Nanobody mutations at a helical site on a DUF4327 family protein

A tryptophan stands out on the helical surface where this nanobody is modelled against its target, a DUF4327 family protein from Leptolyngbyaceae. Beside it lies a patch of leucines bordered by lysines and aspartates. Every structure and outcome here is computed, with variants judged on their predicted interfaces and never by experiment.

Target sequence: MNQQVIHPMVKLQRQVRSLLDSKLLKPTDSLWKIALLYGDDWSFWKQELLAYDFTMQDPVSELLAVESWEDDGEE

Starting nanobody: QVQLVESGGGVVQTGDSLMLSCTVSGHIFGSYDAGWFRQTPRKQREFVAAIWDDSGRTIYGNSVKGRFTVSRDNAKNMVYLRMNSLKPEDTAVYFCAVVAAVLDDDSGSEPQLYWGQGTQVTVSS

Structure prediction before any mutation:
Amino acid sequence: MNQQVIHPMVKLQRQVRSLLDSKLLKPTDSLWKIALLYGDDWSFWKQELLAYDFTMQDPVSELLAVESWEDDGEE
Amino acid sequence: QVQLVESGGGVVQTGDSLMLSCTVSGHIFGSYDAGWFRQTPRKQREFVAAIWDDSGRTIYGNSVKGRFTVSRDNAKNMVYLRMNSLKPEDTAVYFCAVVAAVLDDDSGSEPQLYWGQGTQVTVSS
């Protein structure tokens, strides 16, 4: 039975967007700013961001600007 | 390498205040962002507070907002957590954390997340 799996990057975008809406982040904050919010989970999210060719110096607004994610199983 | 040493933990009573300190040392390239987490047995570390170097902006976890204050003294490379109106639920090991890049000829500019060894805070009812 196929079920739609929410893409990990969509989950991250939702969390970051919530932080922007609460004014805890600014759109111009670098992706490194979220490391202190994720703590032990940061290593997973950092690897995901790097796999999609982000750098940690990129602003969070660039993460939020992505409208669709290609999931072709590249490794 | 970055070293983080927490101090100031101890046993206090409900309603008391306590100040935690974190000494940040090492060959850090530029500035660093800092924060605090806490952990009880059998639980993941819970976010407590963060303070960012570039703006001094602070963020607090919901369970501590209004009671705890994070601050820093860059001249002394110290990060602080002032805890007011302490409750038994605040009992935990408190960890200092920083995001910093080290002076290193291999990777020079890549920041990493560093952790201290923690300091115990126990709040008696």
């Amino acid at each position: 039975m196929n079920q739609q799996v929410i893409h990990p990057m969509v989950k991250l975008q939702r969390q970051v967007r919530s932080l922007l809406d609460s004014k805890l982040l600014k759109p111009t904050d670098s992706l490194w700013k979220i490391a202190l919010l994720y703590g032990d989970d940061w290593s997973f999210w950092k690897q995901e961001l790097l796999a999609y060719d982000f750098t940690m110096q990129d602003p969070v607004s660039e993460l939020l600007a992505v409208e669709s994610w290609e999931d072709d199983g590249e490794e | 390498q970055v070293q983080l040493v927490e101090s100031g933990g101890g046993v206090v009573q409900t309603g008391d205040s306590l100040m935690l300190s974190c000494t940040v040392s090492g060959h850090i390239f530029g500035s660093y962002d800092a924060g605090w987490f806490r952990q009880t047995p059998r639980k993941q570390r819970e976010f407590v507070a963060a303070i960012w170097d570039d703006s001094g902006r602070t963020i607090y976890g919901n369970s501590v907002k209004g009671r705890f204050t994070v601050s820093r003294d860059n001249a002394k490379n110290m990060v602080y957590l002032r805890m007011n109106s302490l409750k038994p639920e605040d009992t935990a090991v408190y960890f200092c954390a920083v995001v910093a890049a080290v002076l290193d000829d291999d990777s020079g500019s890549e920041p990493q997340l560093y952790w201290g060894q923690g300091t115990q805070v126990t709040v008696s009812s």

At the start, the binder's framework residues F37 and F47, with A50 in CDR2 and V99 in CDR3, surround target L36. Binder D33, R45, D54, R57 and E110 form salt bridges around the edge. Each variant is made from the parent sequence, meaning the best design so far, and is compared with it. Residues belong to the binder unless marked as the target's.

W52F+R57E+P111V changes two loops. In CDR2, W52 lies against target L24, L25 and K33, while R57 pairs with target D29 and rests on target K26. In CDR3, P111 touches target W32. Predicted binding is much weaker, and the nanobody cannot be placed reliably. A glutamate facing target D29 could be repelled, but the three effects cannot be separated.

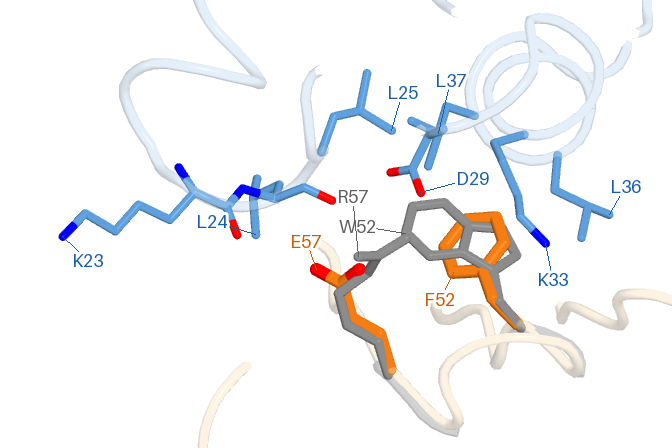
W52F and R57E overlaid on the parent's pose near target L24, D29 and K33, with old side chains gray, new ones orange and target residues blue. Only one of the repeated predictions is pictured each time, with dashes for its possible hydrogen bonds; some don't hold up in repeat predictions, and the text doesn't count them.

R57Q+I59V+V99Y replaces the arginine paired with target D29, the CDR2 isoleucine on target L24 and L37, and the valine on target W32 and L36. Predicted binding is greatly reduced. No dependable complex emerges to show whether lost charge or altered packing is responsible.

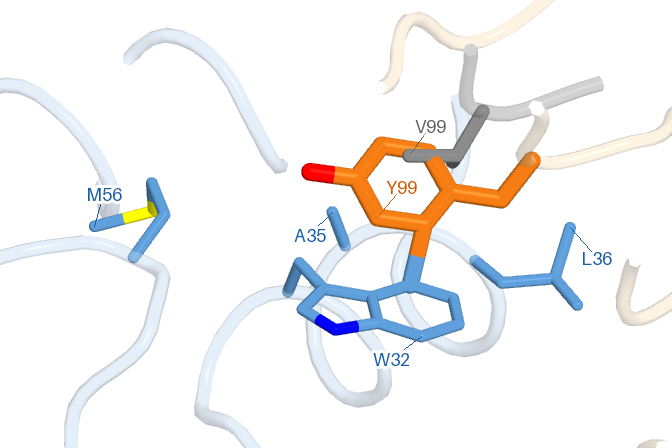
V99Y beside target W32, A35, L36 and M56.

V99Y alone puts a large aromatic ring where the valine meets target W32 and L36. This is enough to make predicted binding far weaker, again without a trustworthy placement. The space probably suits only a compact side chain, and this mutation could account for the previous result by itself.

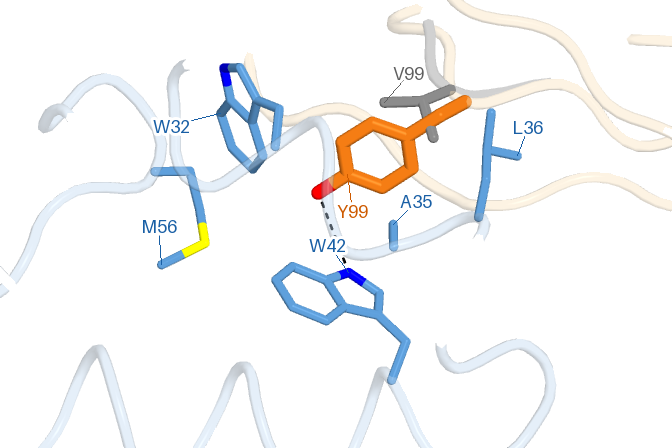
V99Y among target W32, A35, L36 and W42.

G35D+D54N+I59V alters a CDR1 glycine that grazes target L36, a CDR2 aspartate paired with target K33, and the isoleucine spanning target L24 and L37. Predicted binding is reduced. D35 now presses on target L36 while A50 loses it, N54 has no lasting partner, and V59 reaches only target L24. A charge against a leucine, a missing salt bridge and thinner packing are all plausible costs.

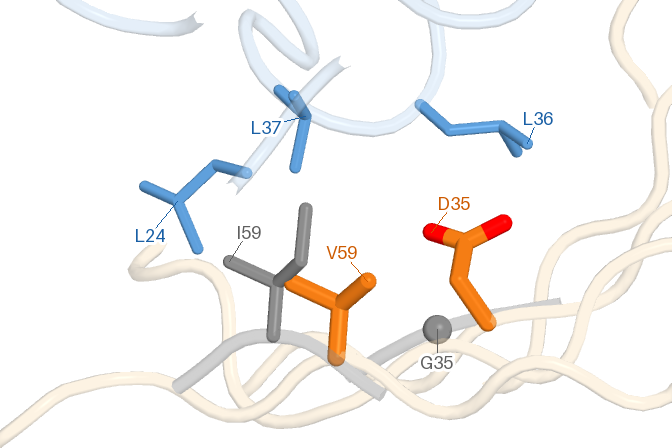
I59V and G35D with target L24, L36 and L37.

F29L changes a CDR1 residue that makes no consistent contact with the target. Predicted binding is essentially unchanged, and the starting design remains the parent sequence. The leucine also stays off the target, which probably explains why the swap matters so little.

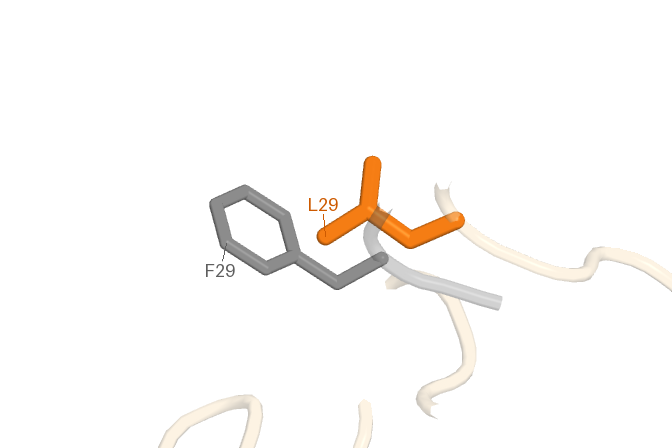
F29L, with no target residue near enough to draw.

R57M removes the charge from a side chain that pairs with target D29 but also lies against the positive target K26. Predicted binding is improved, and the variant becomes the parent sequence. M57 settles on target L24. W52 trades contact with target L25 for target L36 and hydrogen bonds to the backbone of target L24, while F37 reaches target Y38. Hydrophobic packing and relief from the nearby lysine seem to outweigh the lost salt bridge here.

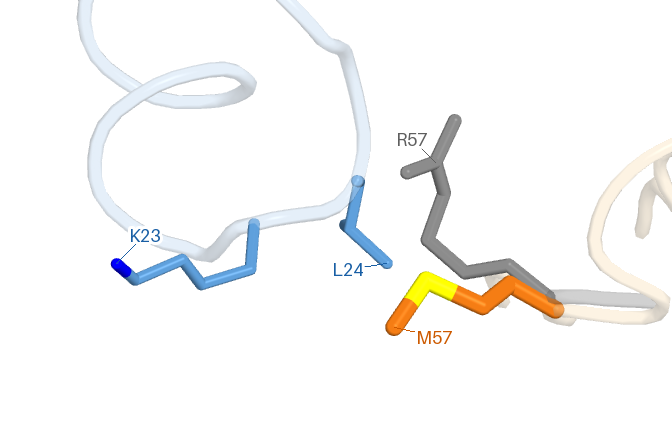
R57M near target K23 and L24, with the old binder overlaid on the new pose.

D54A+E110D+L113I acts on both sides of the site. D54 now pairs with target K26 and K33. In CDR3, E110 touches target W32 and pairs with target K46, and L113 covers target L36 and G39. Predicted binding is sharply reduced. A54 loses contact, D110 touches target K46 and M56 without a salt bridge, and I113 sits against target A35, G39 and W42. Losing charge pairs on both sides is a likely cause, though R45 also gives up contacts with target D40.

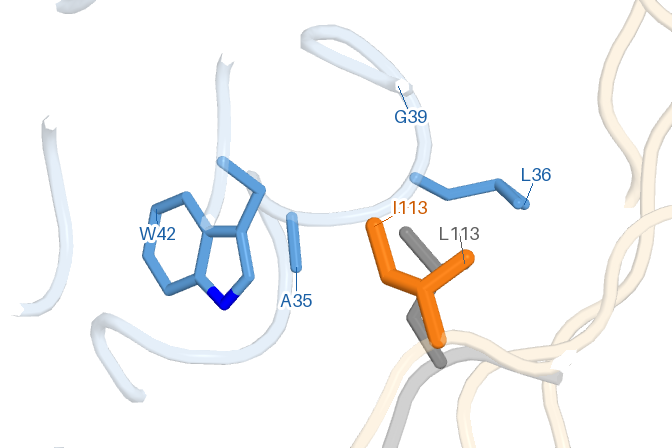
L113I with target A35, L36, G39 and W42.

A34D+D54L+E110V+P111F replaces the same two acidic residues, along with the CDR1 alanine that skims target L36 and the proline on target W32. The result is much weaker predicted binding, with no well-defined complex. Hydrophobic side chains cannot replace the salt bridges to the target's lysines, which may be part of the reason.

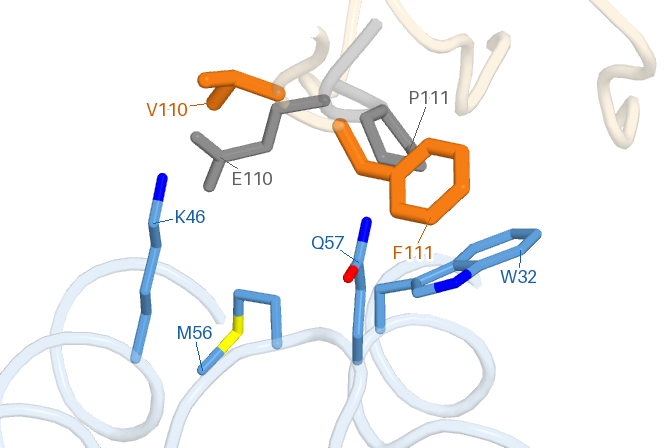
P111F and E110V near target W32, K46, M56 and Q57.

In D33G+M57R+P111Y+Q112D, the outgoing CDR1 aspartate pairs with target K33, M57 rests on target L24, and P111 and, faintly, Q112 touch target W32. Predicted binding is stronger, and all four mutations enter the parent sequence. Y111 lies against target W32 and M56, hydrogen bonds to target Q57 and makes a backbone hydrogen bond to target W42. D112 pairs with target K46, and the restored R57 with target D29. G33 makes little contact, but S31 and W52 now reach target W32. The richer CDR3 contacts probably contribute, although this variant cannot apportion the gain.

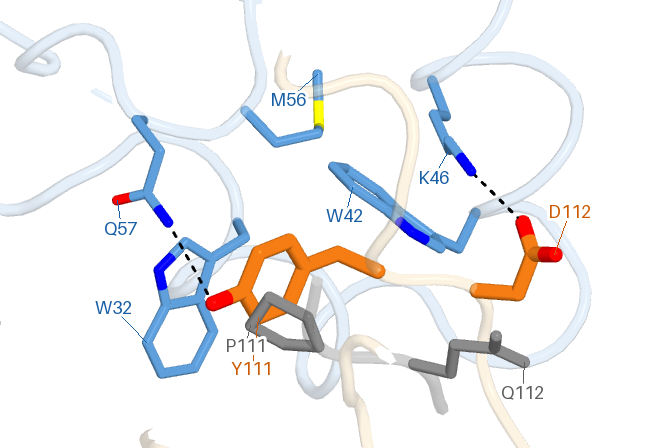
P111Y and Q112D with target W32, W42, K46, M56 and Q57.

Y111P returns proline to the position where tyrosine engages target W32, W42, M56 and Q57. Predicted binding is far weaker. The proline still touches target W32 and M56 and makes a backbone hydrogen bond to target K46, but the tyrosine's hydrogen bonds are gone, as is the backbone bond between G108 and target M56. This single change shows that the model depends on Y111, probably for its broad ring, its hydroxyl and the loop shape it permits.

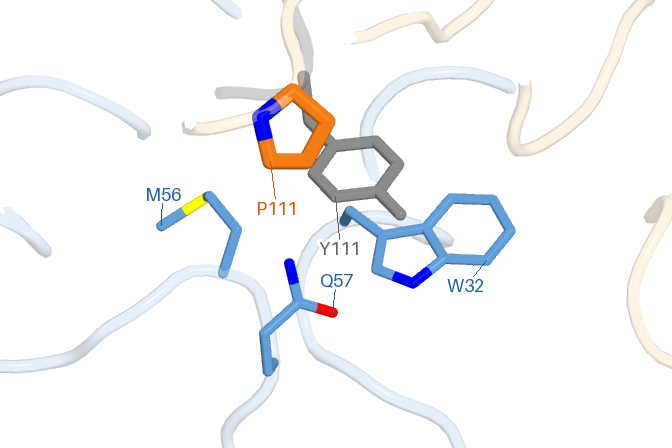
Y111P beside target W32, M56 and Q57.

Y32V+T58L+I59Q+E110D spans all three loops. Y32 brushes target W32, T58 has no regular partner, I59 covers target L24 and L37, and E110 makes a backbone hydrogen bond to target K46. Predicted binding is greatly reduced. V32 does rest on target W32, but L58 and D110 make no lasting contact and Q59 keeps only target L24. F47 also loses target L36. A polar glutamine may be a poor match for the leucine patch.

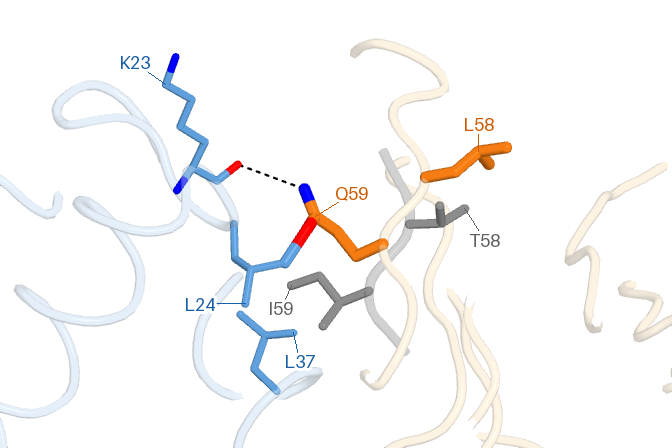
I59Q and T58L near target K23, L24 and L37.

D112H exchanges the CDR3 aspartate that pairs with target K46 for histidine. Predicted binding is weaker. H112 still hydrogen bonds to the lysine, but the salt bridge is lost, along with contacts from G108 to target M56 and from L113 to target L36. A negative charge appears to serve better here than a hydrogen bond alone.

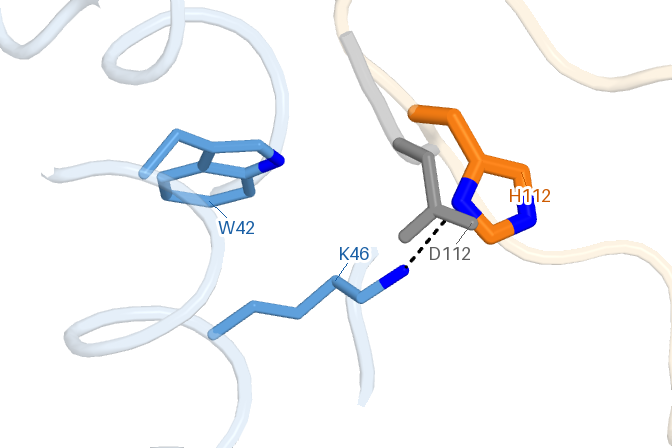
D112H with target W42 and K46.

Y32V+W52Q+V99W changes three neighbours of target W32. Y32 only grazes it, W52 lies on it and on target K33 while bonding to that lysine's backbone, and V99 fits between it and target A35 and L36. Predicted binding is much reduced, and the model finds no reliable arrangement. Crowding by W99 would agree with the V99Y result, and removing the aromatic ring at 52 may add to the loss.

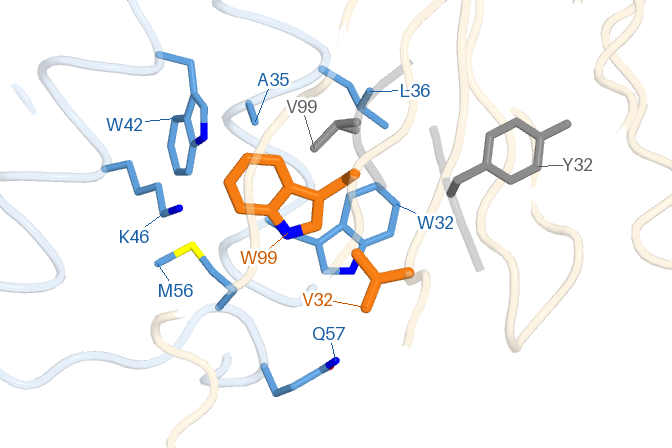
V99W and Y32V around target W32, A35, L36 and W42.

G35Y+I59V+V99D+L113Y alters the cover over the hydrophobic patch. G35 just reaches target L36, I59 meets target L24 and L37, V99 meets target W32, A35 and L36, and L113 spans target A35, L36, G39 and W42. Far weaker predicted binding follows, with the binder's position uncertain. Added bulk and a buried charge are both likely to be unfavourable here, but neither is tested separately.

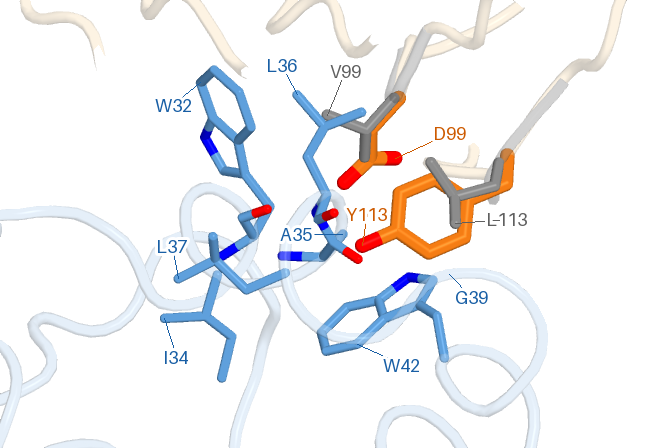
L113Y and V99D overlaid on the parent's pose near target W32, A35, L36, G39 and W42.

A34W+A50I+S109D enlarges two alanines, A34 at the fringe of target L36 and A50 directly against it. It also replaces a CDR3 serine that touches target L50 and makes a backbone hydrogen bond to target K46. Predicted binding is sharply reduced. W34 gains no real contact, and D109 leaves the target. I50 reaches target L36 and L37, yet F47 loses target L36 and W52 loses target W32. The larger side chains may push their neighbours out of place.

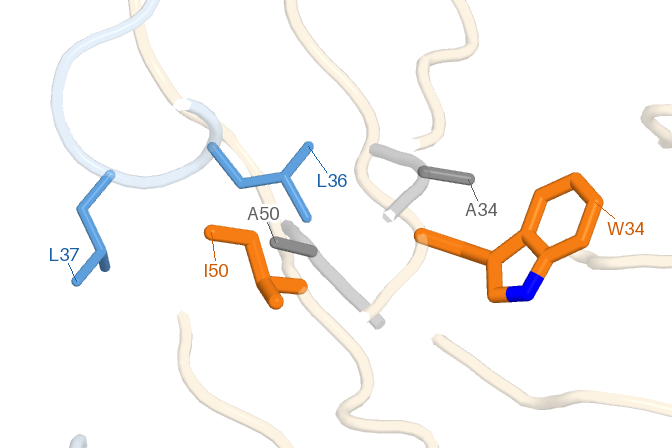
A50I and A34W beside target L36 and L37.

G108S+S109G+Y111P+D112Q rewrites one stretch of CDR3. G108 bonds backbone to backbone with target M56, S109 and D112 hold target K46, and Y111 engages target W32, W42, M56 and Q57. Predicted binding is much weaker. S108 and G109 lose contact, Q112 hardly reaches target K46, and P111 offers only a backbone hydrogen bond to that lysine. The loss agrees with the single mutations at 111 and 112, so it says little about 108 and 109.

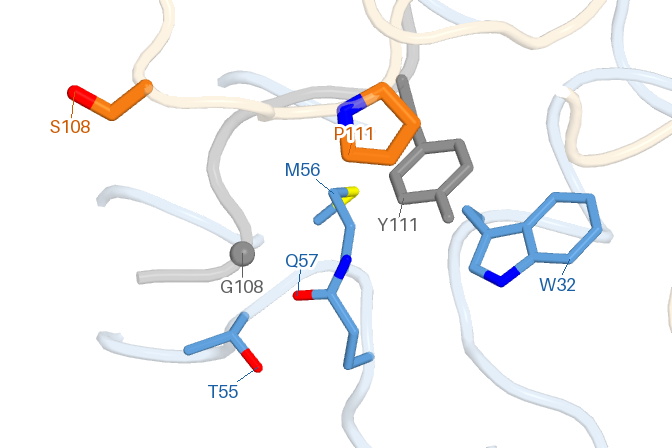
Y111P and G108S with target W32, T55, M56 and Q57.

S31E+A34S+W52F changes a CDR1 serine on target W32, the alanine at the edge of target L36, and the tryptophan that lies on target W32 and K33 and bonds to the latter's backbone. Predicted binding is improved, and this becomes the parent sequence. F52 gives up the hydrogen bond but covers target W32, K33 and L36, while E31 and S34 make only glancing contact. F37 gains target L37, and the backbone bond of G108 moves from target M56 to target K46. The smaller ring may fit better, though no mutation is isolated. W52F also appeared in the much weaker first variant, so that result did not rule out phenylalanine.

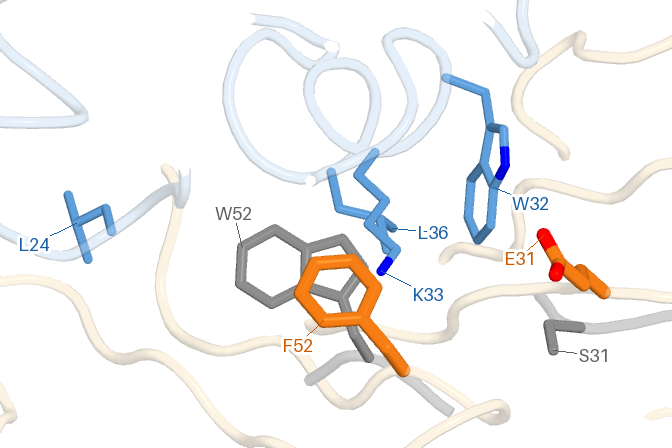
W52F and S31E near target L24, W32, K33 and L36.

In G33A+F52W+S109G+Y111P, the outgoing G33 skims target W32 and L36, F52 covers both along with target K33, and S109 grazes target K46. Y111 holds target W32, W42, M56 and Q57. Predicted binding is greatly reduced. A33 touches target L36, and W52 shifts to target L25 and K33, regaining its backbone bond. P111 keeps target W32 and M56 but lacks the bonds to target W42 and Q57. Losing the tyrosine probably explains much of this, and a new salt bridge from E31 to target K33 does not make up for the changes.

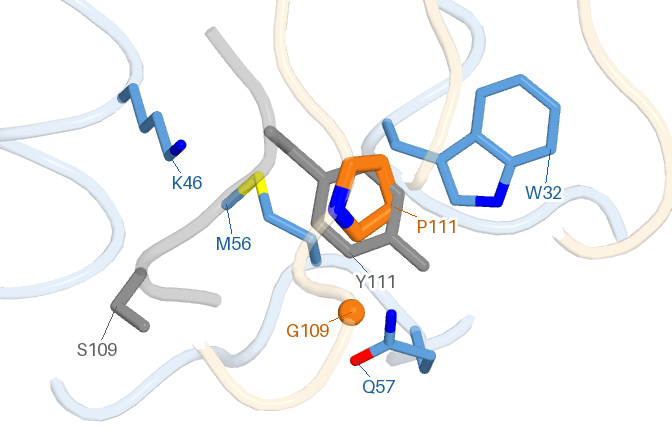
Y111P and S109G with target W32, K46, M56 and Q57.

The best design overall carries S31E+D33G+A34S+W52F+P111Y+Q112D, with position 57 back at its original arginine. Its predicted binding is far stronger than that of the starting nanobody, and its interface is modelled with confidence.

Final nanobody: QVQLVESGGGVVQTGDSLMLSCTVSGHIFGEYGSGWFRQTPRKQREFVAAIFDDSGRTIYGNSVKGRFTVSRDNAKNMVYLRMNSLKPEDTAVYFCAVVAAVLDDDSGSEYDLYWGQGTQVTVSS

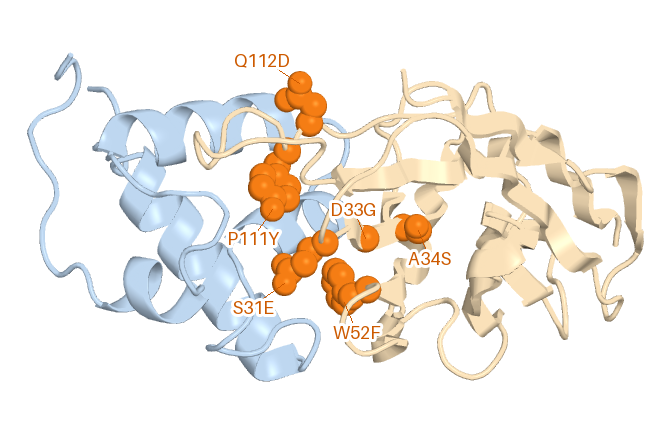
The whole final complex, with the target pale blue, the binder pale orange and side chains that differ from the start as orange spheres.

The predictions favor a closely fitted hydrophobic cover over target W32, L36 and their neighbours. Binder F37, F47 and a small A50 meet target L36, an aromatic ring at 52 spans target W32, K33 and L36, and I59 bridges target L24 and L37. A compact V99 fits beside target W32, while L113 and W115 lie over target G39. Single mutations give the clearest support for valine over tyrosine at 99, for a tyrosine at 111 that both packs and hydrogen bonds, and for an acidic residue at 112 facing target K46.

Around the rim, the favored design pairs binder R45 with target D40, D54 with target K33 and R57 with target D29, although methionine at 57 is also favorable in the starting background. The predictions argue against large aromatics at 99, proline in place of Y111 and loss of the charge at 112. With less certainty, because those mutations came in groups, they also discourage bulk or charge at 34 and 35, a larger residue at 50, polar side chains at 52, 59 or 99, and removal of the aspartate at 54.